A nanobody against the outer membrane protein assembly factor BamE

The binder covers a patch of Bacteroidota BamE where β-strands meet several loops. An acidic loop lies along one side, tyrosine and phenylalanine rings offer nonpolar surface, and a neighbouring lysine and aspartate mark another edge.

Target sequence: MSYNPNYPFDKEKWLTNKDKRYELSADIIESKMLIGKTKSEIKQLLGDEGNSDNSDYWNYYLGFRSGFAIIDASVLYNEFEDGKAVKIGQRET

Starting nanobody: DVQLVESGGGLVQPGGSLRLSCAASESISNIALLAWYRQGPGEQRELVAVITYNGRTAYADSVKGRFTISRDNAKNMVYLLMSNLRPEDTAVYYCNRPENRPWGQGTQVTVSS

Computed backbone of the complex, before any changes:
Amino acid sequence: MSYNPNYPFDKEKWLTNKDKRYELSADIIESKMLIGKTKSEIKQLLGDEGNSDNSDYWNYYLGFRSGFAIIDASVLYNEFEDGKAVKIGQRET
Amino acid sequence: DVQLVESGGGLVQPGGSLRLSCAASESISNIALLAWYRQGPGEQRELVAVITYNGRTAYADSVKGRFTISRDNAKNMVYLLMSNLRPEDTAVYYCNRPENRPWGQGTQVTVSS
């Protein structure tokens, strides 16, 4: 926690400062705000980042925190079943 | 749905140059991260270069100083300019969003005398 900010989700910050989305992702996950949402609803909340409507696996770029390295980008992943989000998490690439 | 199609590969001599292209079927201006990967014979696919929505780039150590990734949002294109090519650069090169699937067919680059 001391090095890893956890701010409330803010759509304006999410859309305009993509390199700092990692500051918002814990709130998205812990609040479960995406669970049960359709792909269209998630696009309204997080924007369209080139994820395919035919895919049950979506990801959103979260940024590189400090010490950028080619494989250290973080993503917010979304898994869908029957058109609704059922699993949300974060991973380093 | 954004589809990414690679092209521009070919046979080139060591020390040569080649520019790969990645054409997007829709606007890429809001796509936060785009990348080139490669997979050599019998090898795992590896990240080669990445470019962010605002132009920040990063490269694998094996290609730093020789390869340049760029993006042209007006034309919906991502490029990889490869210079001073070596036989170990021989691979199928792929353009994609990190962690995204499916992969395209890629474009073959062969560096051989």

All structures and binding effects described here are inferred by computation, not observed. Residues are numbered sequentially along each chain, without an antibody numbering scheme. Mutations are always in the binder, and BamE residues are marked as the target's. Each variant is built on, and compared with, the best design so far, called the incumbent.

1. T52N changes a CDR2 threonine resting on target F64, and R101N a CDR3 arginine with no steady contact. The variant is predicted to bind more strongly and becomes the incumbent. N52 keeps that contact and hydrogen-bonds to target D19 and Y61, while binder N54 loses its bond to target D19. N101 makes no steady contact, so the new amide at 52 is the likelier, though unproven, cause.

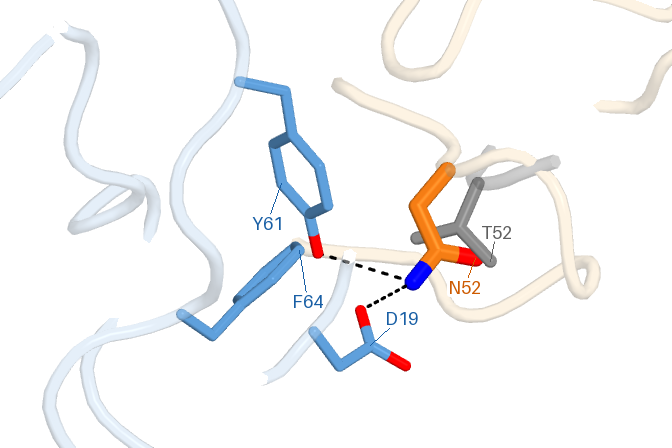
T52N beside target D19, Y61 and F64, with the old side chain gray, the new one orange and target residues blue. Here and below, any dashes link polar atoms that lie close in one sampled model; the text follows the consensus of the predictions, so the two can differ.

2. N52E alters that asparagine. In CDR3, R97Y replaces an arginine hydrogen-bonded to target E49, N51 and N59, and N100K an asparagine grazing target N59. Binding drops, per the model. The pose shifts, Y97 retains only packing on target G50, K100 finds no partner, and E52 sits near target D19. Lost hydrogen bonds and repulsion between carboxylates plausibly both contribute.

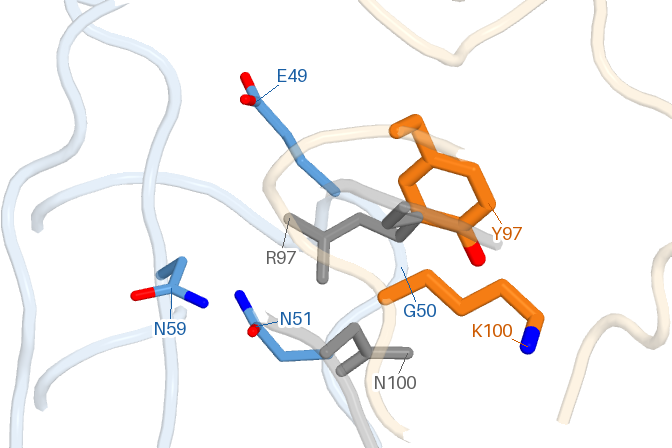
R97Y and N100K with target E49, G50, N51 and N59.

3. R56W replaces a CDR2 arginine lying on target F64, and E99W a CDR3 glutamate that bonds to target Y57 and N59 and packs on target R91. Predicted affinity decreases sharply relative to the incumbent. No reliable pose emerges; two bulky indoles may be hard to accommodate.

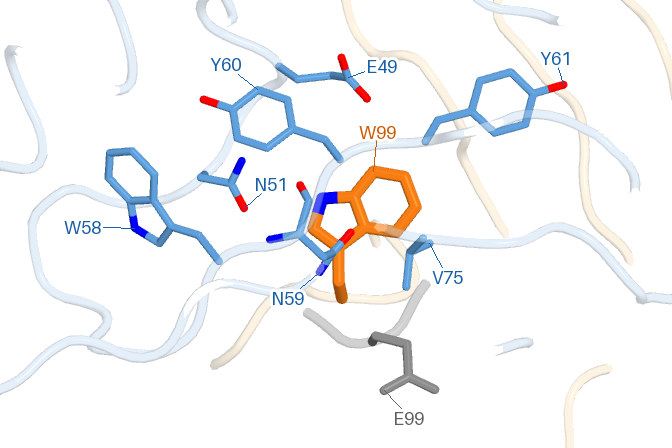
E99W, laid onto the earlier design's pose, with target E49, N59, Y61 and V75.

4. N30F removes a CDR1 amide bonded to the backbone of target D48, and N100L changes the residue brushing target N59. Per the model, the pair probably lowers affinity greatly. The binder cannot be placed with confidence, perhaps because nonpolar side chains suit these polar surroundings poorly.

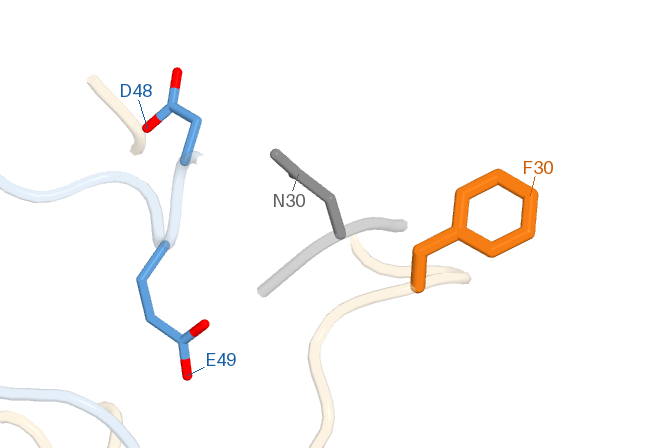
N30F beside target D48 and E49.

5. N30I and N100W revisit those positions, while L33S shortens a CDR1 leucine packed on target Y61. The variant is expected to bind much less strongly, and its pose is uncertain. Isoleucine cannot form a side-chain hydrogen bond and serine offers a ring little nonpolar surface, but the three effects cannot be separated.

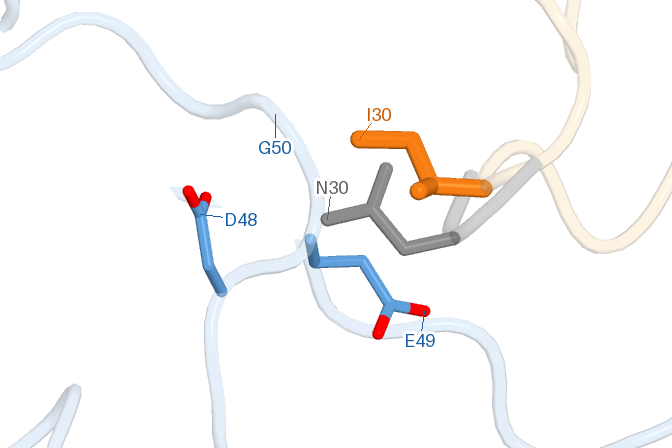
N30I beside target D48, E49 and G50.

6. N52I replaces the amide bonded to target D19 and Y61, and A58Q a CDR2 alanine touching target F64 and I71. Modelled binding drops. I52 packs on target Y61 and F64 without hydrogen bonds, Q58 meets only target D72, and binder R97 loses its bonds to target N59. The new packing apparently does not repay these losses.

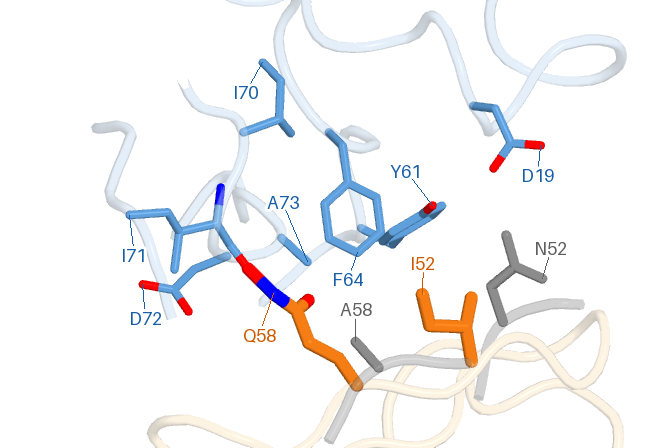
A58Q and N52I with target D19, Y61, F64, I71 and D72.

7. Y59P changes a CDR2 tyrosine that just reaches target I71, and E99R reverses the charge of the residue contacting target Y57, N59 and R91. Affinity is predicted to increase, and both mutations are carried forward. R99 bonds to the backbone of target E92 and packs on target R91 despite their like charges, while framework L47 gains target T93. P59 has no steady contact. A better hold on the target's C-terminus may explain the gain.

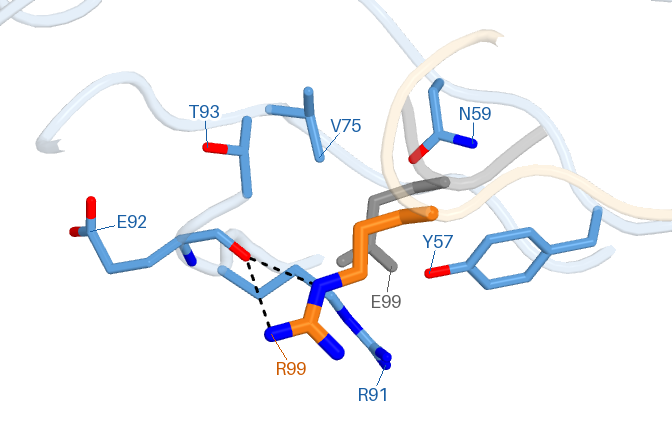
E99R with target Y57, N59, R91, E92 and T93.

8. N52R replaces the asparagine on target Y61 and F64, and R99Y the arginine at target R91 and E92. Per the model, these mutations probably lower affinity substantially. The pose shifts, R52 keeps only target F64, and Y99 lies on target Y61, V75 and T93. The added aromatic packing seems a poor exchange for the lost contacts.

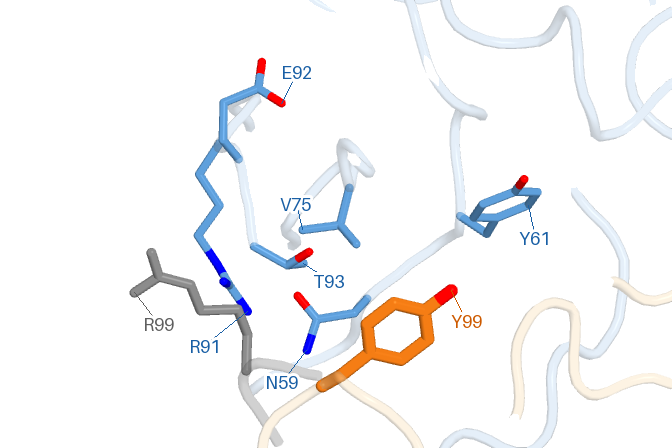
R99Y with target Y61, V75, R91, E92 and T93.

9. N52V and R99P alter the same two residues, which bond to target Y61 and E92 respectively. The variant is predicted to bind far less strongly. V52 packs on target Y61 and I70, and P99 on target N59, V75 and R91. Proline cannot donate a hydrogen bond and restricts the loop, either of which could matter.

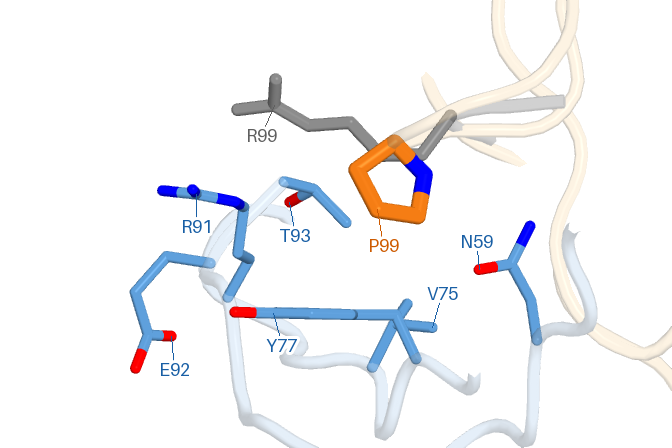
R99P with target N59, V75, R91 and E92.

10. In CDR2, Y53V removes a ring that packs on target K18, D19 and Y61 and bonds to the aspartate. A58L enlarges the alanine on target F64, and P59A changes a residue without steady contacts. Binding drops steeply, per the model, leaving no dependable pose. Valine has neither tyrosine's reach nor its hydroxyl, making it a reasonable suspect.

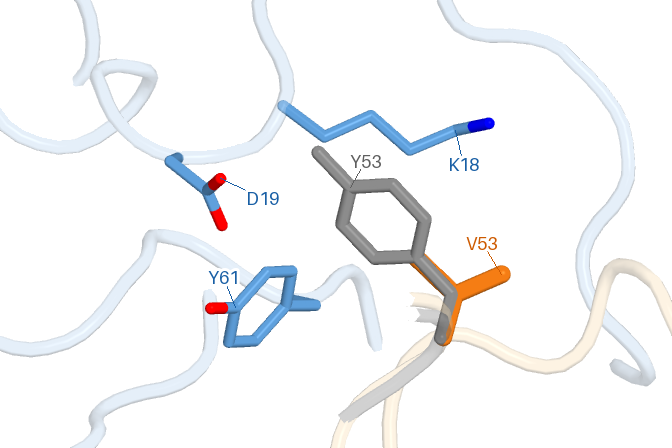
Y53V, laid onto the earlier design's pose, with target K18, D19 and Y61.

11. L33F enlarges the leucine against target Y61 and A73, and R99Q neutralizes the arginine at target R91 and E92. Computed affinity falls far below the incumbent's. With no trustworthy pose, crowding at 33 and shorter reach at 99 remain conjectures.

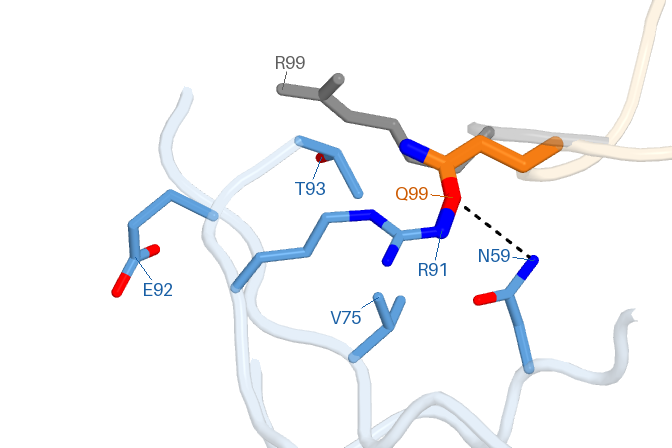
R99Q with target V75, R91, E92 and T93.

12. R97Q replaces the arginine bonded to target E49, N51 and N59, and R99K the one bonded to target E92. Per the model, the pair probably weakens binding greatly. The complex has no well-defined pose. Neither glutamine nor lysine reproduces a guanidinium group, which can donate several hydrogen bonds at once.

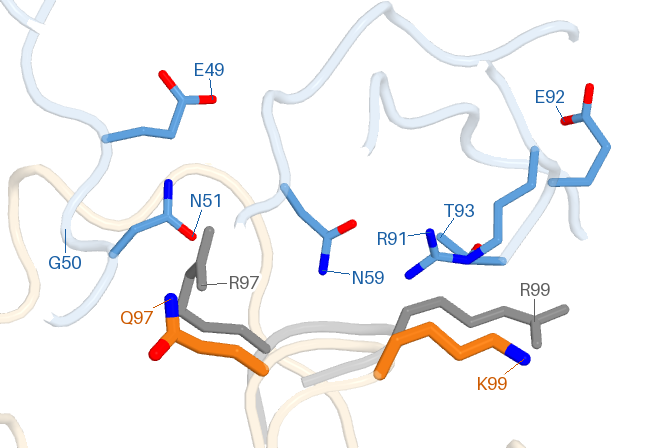
R99K and R97Q with target E49, N51, N59, R91 and E92.

13. Y53R replaces the ring on target K18, D19 and Y61, and P98R a CDR3 proline touching target T93. The variant is predicted to bind much more weakly, with no settled pose. Losing the ring or lining up three arginines in CDR3 could be responsible.

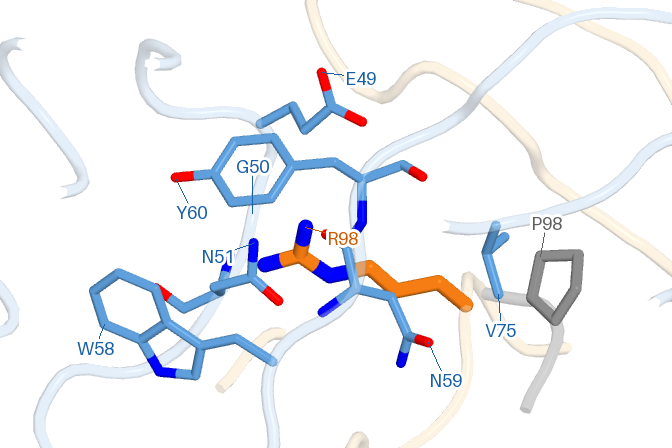
P98R, laid onto the earlier design's pose, with target E49, N51, N59 and V75.

14. N52I and A58Q return, replacing residues on target Y61 and F64, together with P98G at the proline on target T93. Binding rises greatly, per the model, and all three mutations enter the incumbent. I52 packs on target Y61 and I70, Q58 bonds to the backbone of target I70 and I71, and G98 only skims target N59. Binder L33 and Y37 gain target T93. Glycine may let CDR3 relax so that CDR2 seats on the two isoleucines. However, positions 59 and 99 also differ from variant 6, so P98G cannot take sole credit.

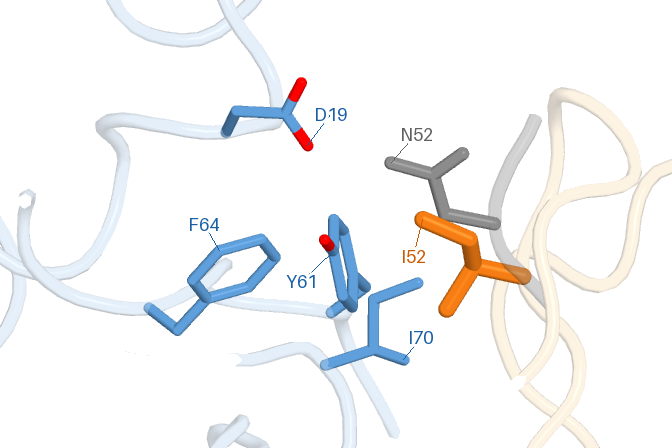
N52I with target D19, Y61, F64 and I70.

15. R56K changes the arginine now resting on target I70, and P59V the proline at the fringe of target I71. Affinity is expected to decrease markedly. K56 has no steady contact, V59 stays marginal, and binder V50 and I52 both lose target I70. Weaker coverage of this nonpolar patch is a plausible cause.

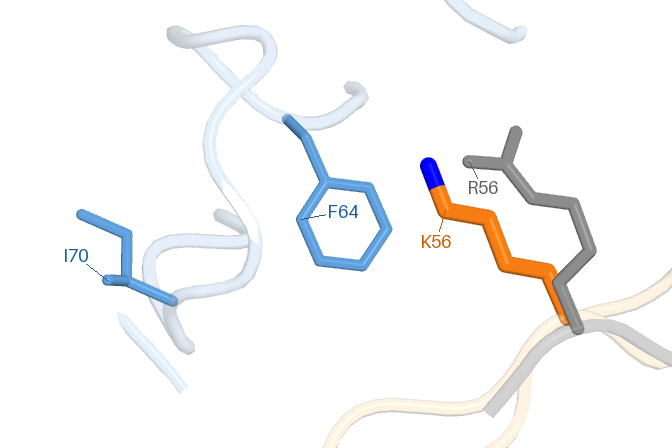
R56K with target F64 and I70.

16. R56K is paired with R99S, which shortens an arginine now packed on target R91 and T93 and bonded to the latter's backbone. Per the model, the pair probably lowers affinity sharply. K56 still touches target I70, while S99 bonds to target N59 instead of the chain end. That lost reach may matter, though the lysine could contribute.

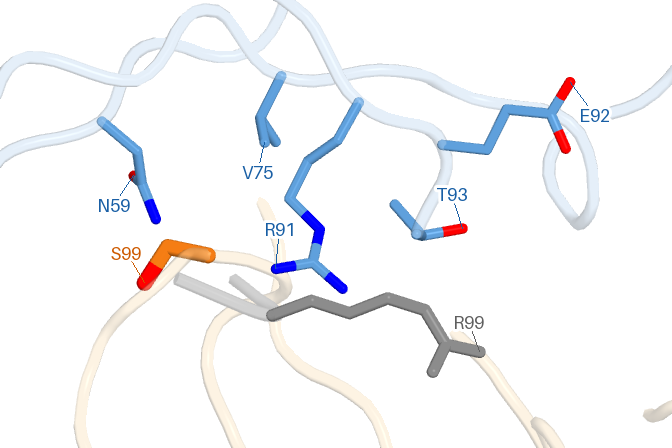
R99S with target N59, R91, E92 and T93.

17. I31F enlarges a CDR1 isoleucine on target G50, and R56Q replaces the arginine on target I70. The variant is expected to bind far less strongly. F31 gains no new partner and Q56 has no steady one, suggesting that contact is given up without compensation.

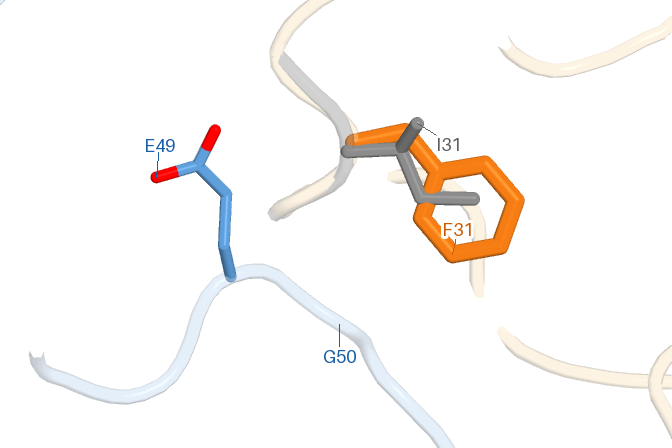
I31F beside target E49 and G50.

18. L33K puts a charge in place of the leucine on target Y61 and T93. R97Q removes the arginine bonded to target N51 and the backbone of target E49 and G50. Modelled binding drops heavily, and no credible pose remains. Burying a lysine and withdrawing hydrogen-bond donors from the acidic loop could each be costly.

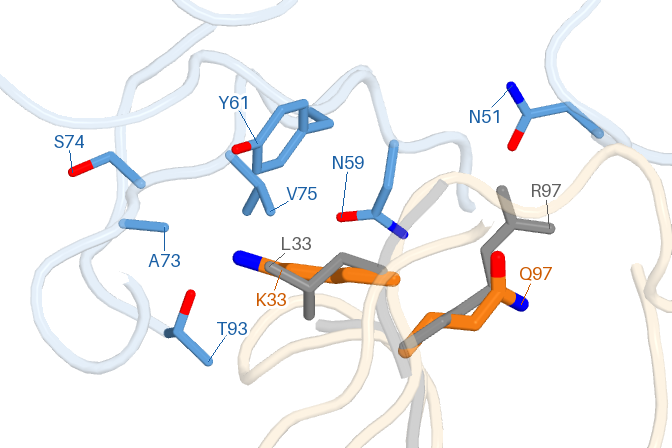
L33K and R97Q, laid onto the earlier design's pose, with target N51, N59, Y61 and T93.

The best design is variant 14, which carries T52I, A58Q, Y59P, P98G, E99R and R101N relative to the start. It is predicted to bind far more strongly than the starting nanobody, through a confidently modelled interface.

Final nanobody: DVQLVESGGGLVQPGGSLRLSCAASESISNIALLAWYRQGPGEQRELVAVIIYNGRTQPADSVKGRFTISRDNAKNMVYLLMSNLRPEDTAVYYCNRGRNNPWGQGTQVTVSS

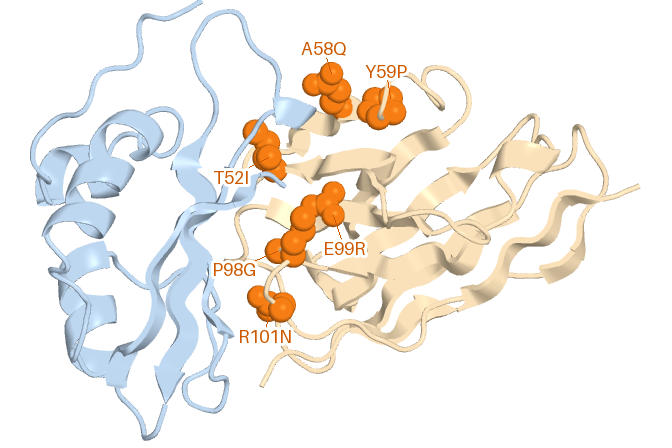
The whole final complex, with the target pale blue, the binder pale orange and side chains that differ from the start as orange spheres.

On this target, the predictions favor nonpolar packing surrounded by hydrogen bonds. Binder L33 and I52 cover target Y61, and Y53 adds a ring that also bonds to target D19. Target I70 and I71 take aliphatic contacts from binder L47, V50 and I52, supported by the long R56 side chain, while Q58 bonds to their backbone. Isoleucine at 52 and glutamine at 58 are favored only in the setting that includes P59, G98 and R99.

In CDR3, the predictions favor arginine at 97 for the target's E49 to N51 loop, and at 99 for target R91 and T93. Small polar residues complete the interface: binder N100 bonds to target E79 and R91, and N101 to target N59.

The predictions disfavor replacing Y53, R56, R97 or R99, putting an acid near target D19, changing the size or polarity of L33, and placing large nonpolar groups at 30 or 100. Every variant combines mutations, so these preferences are better supported for the combinations than for any single residue.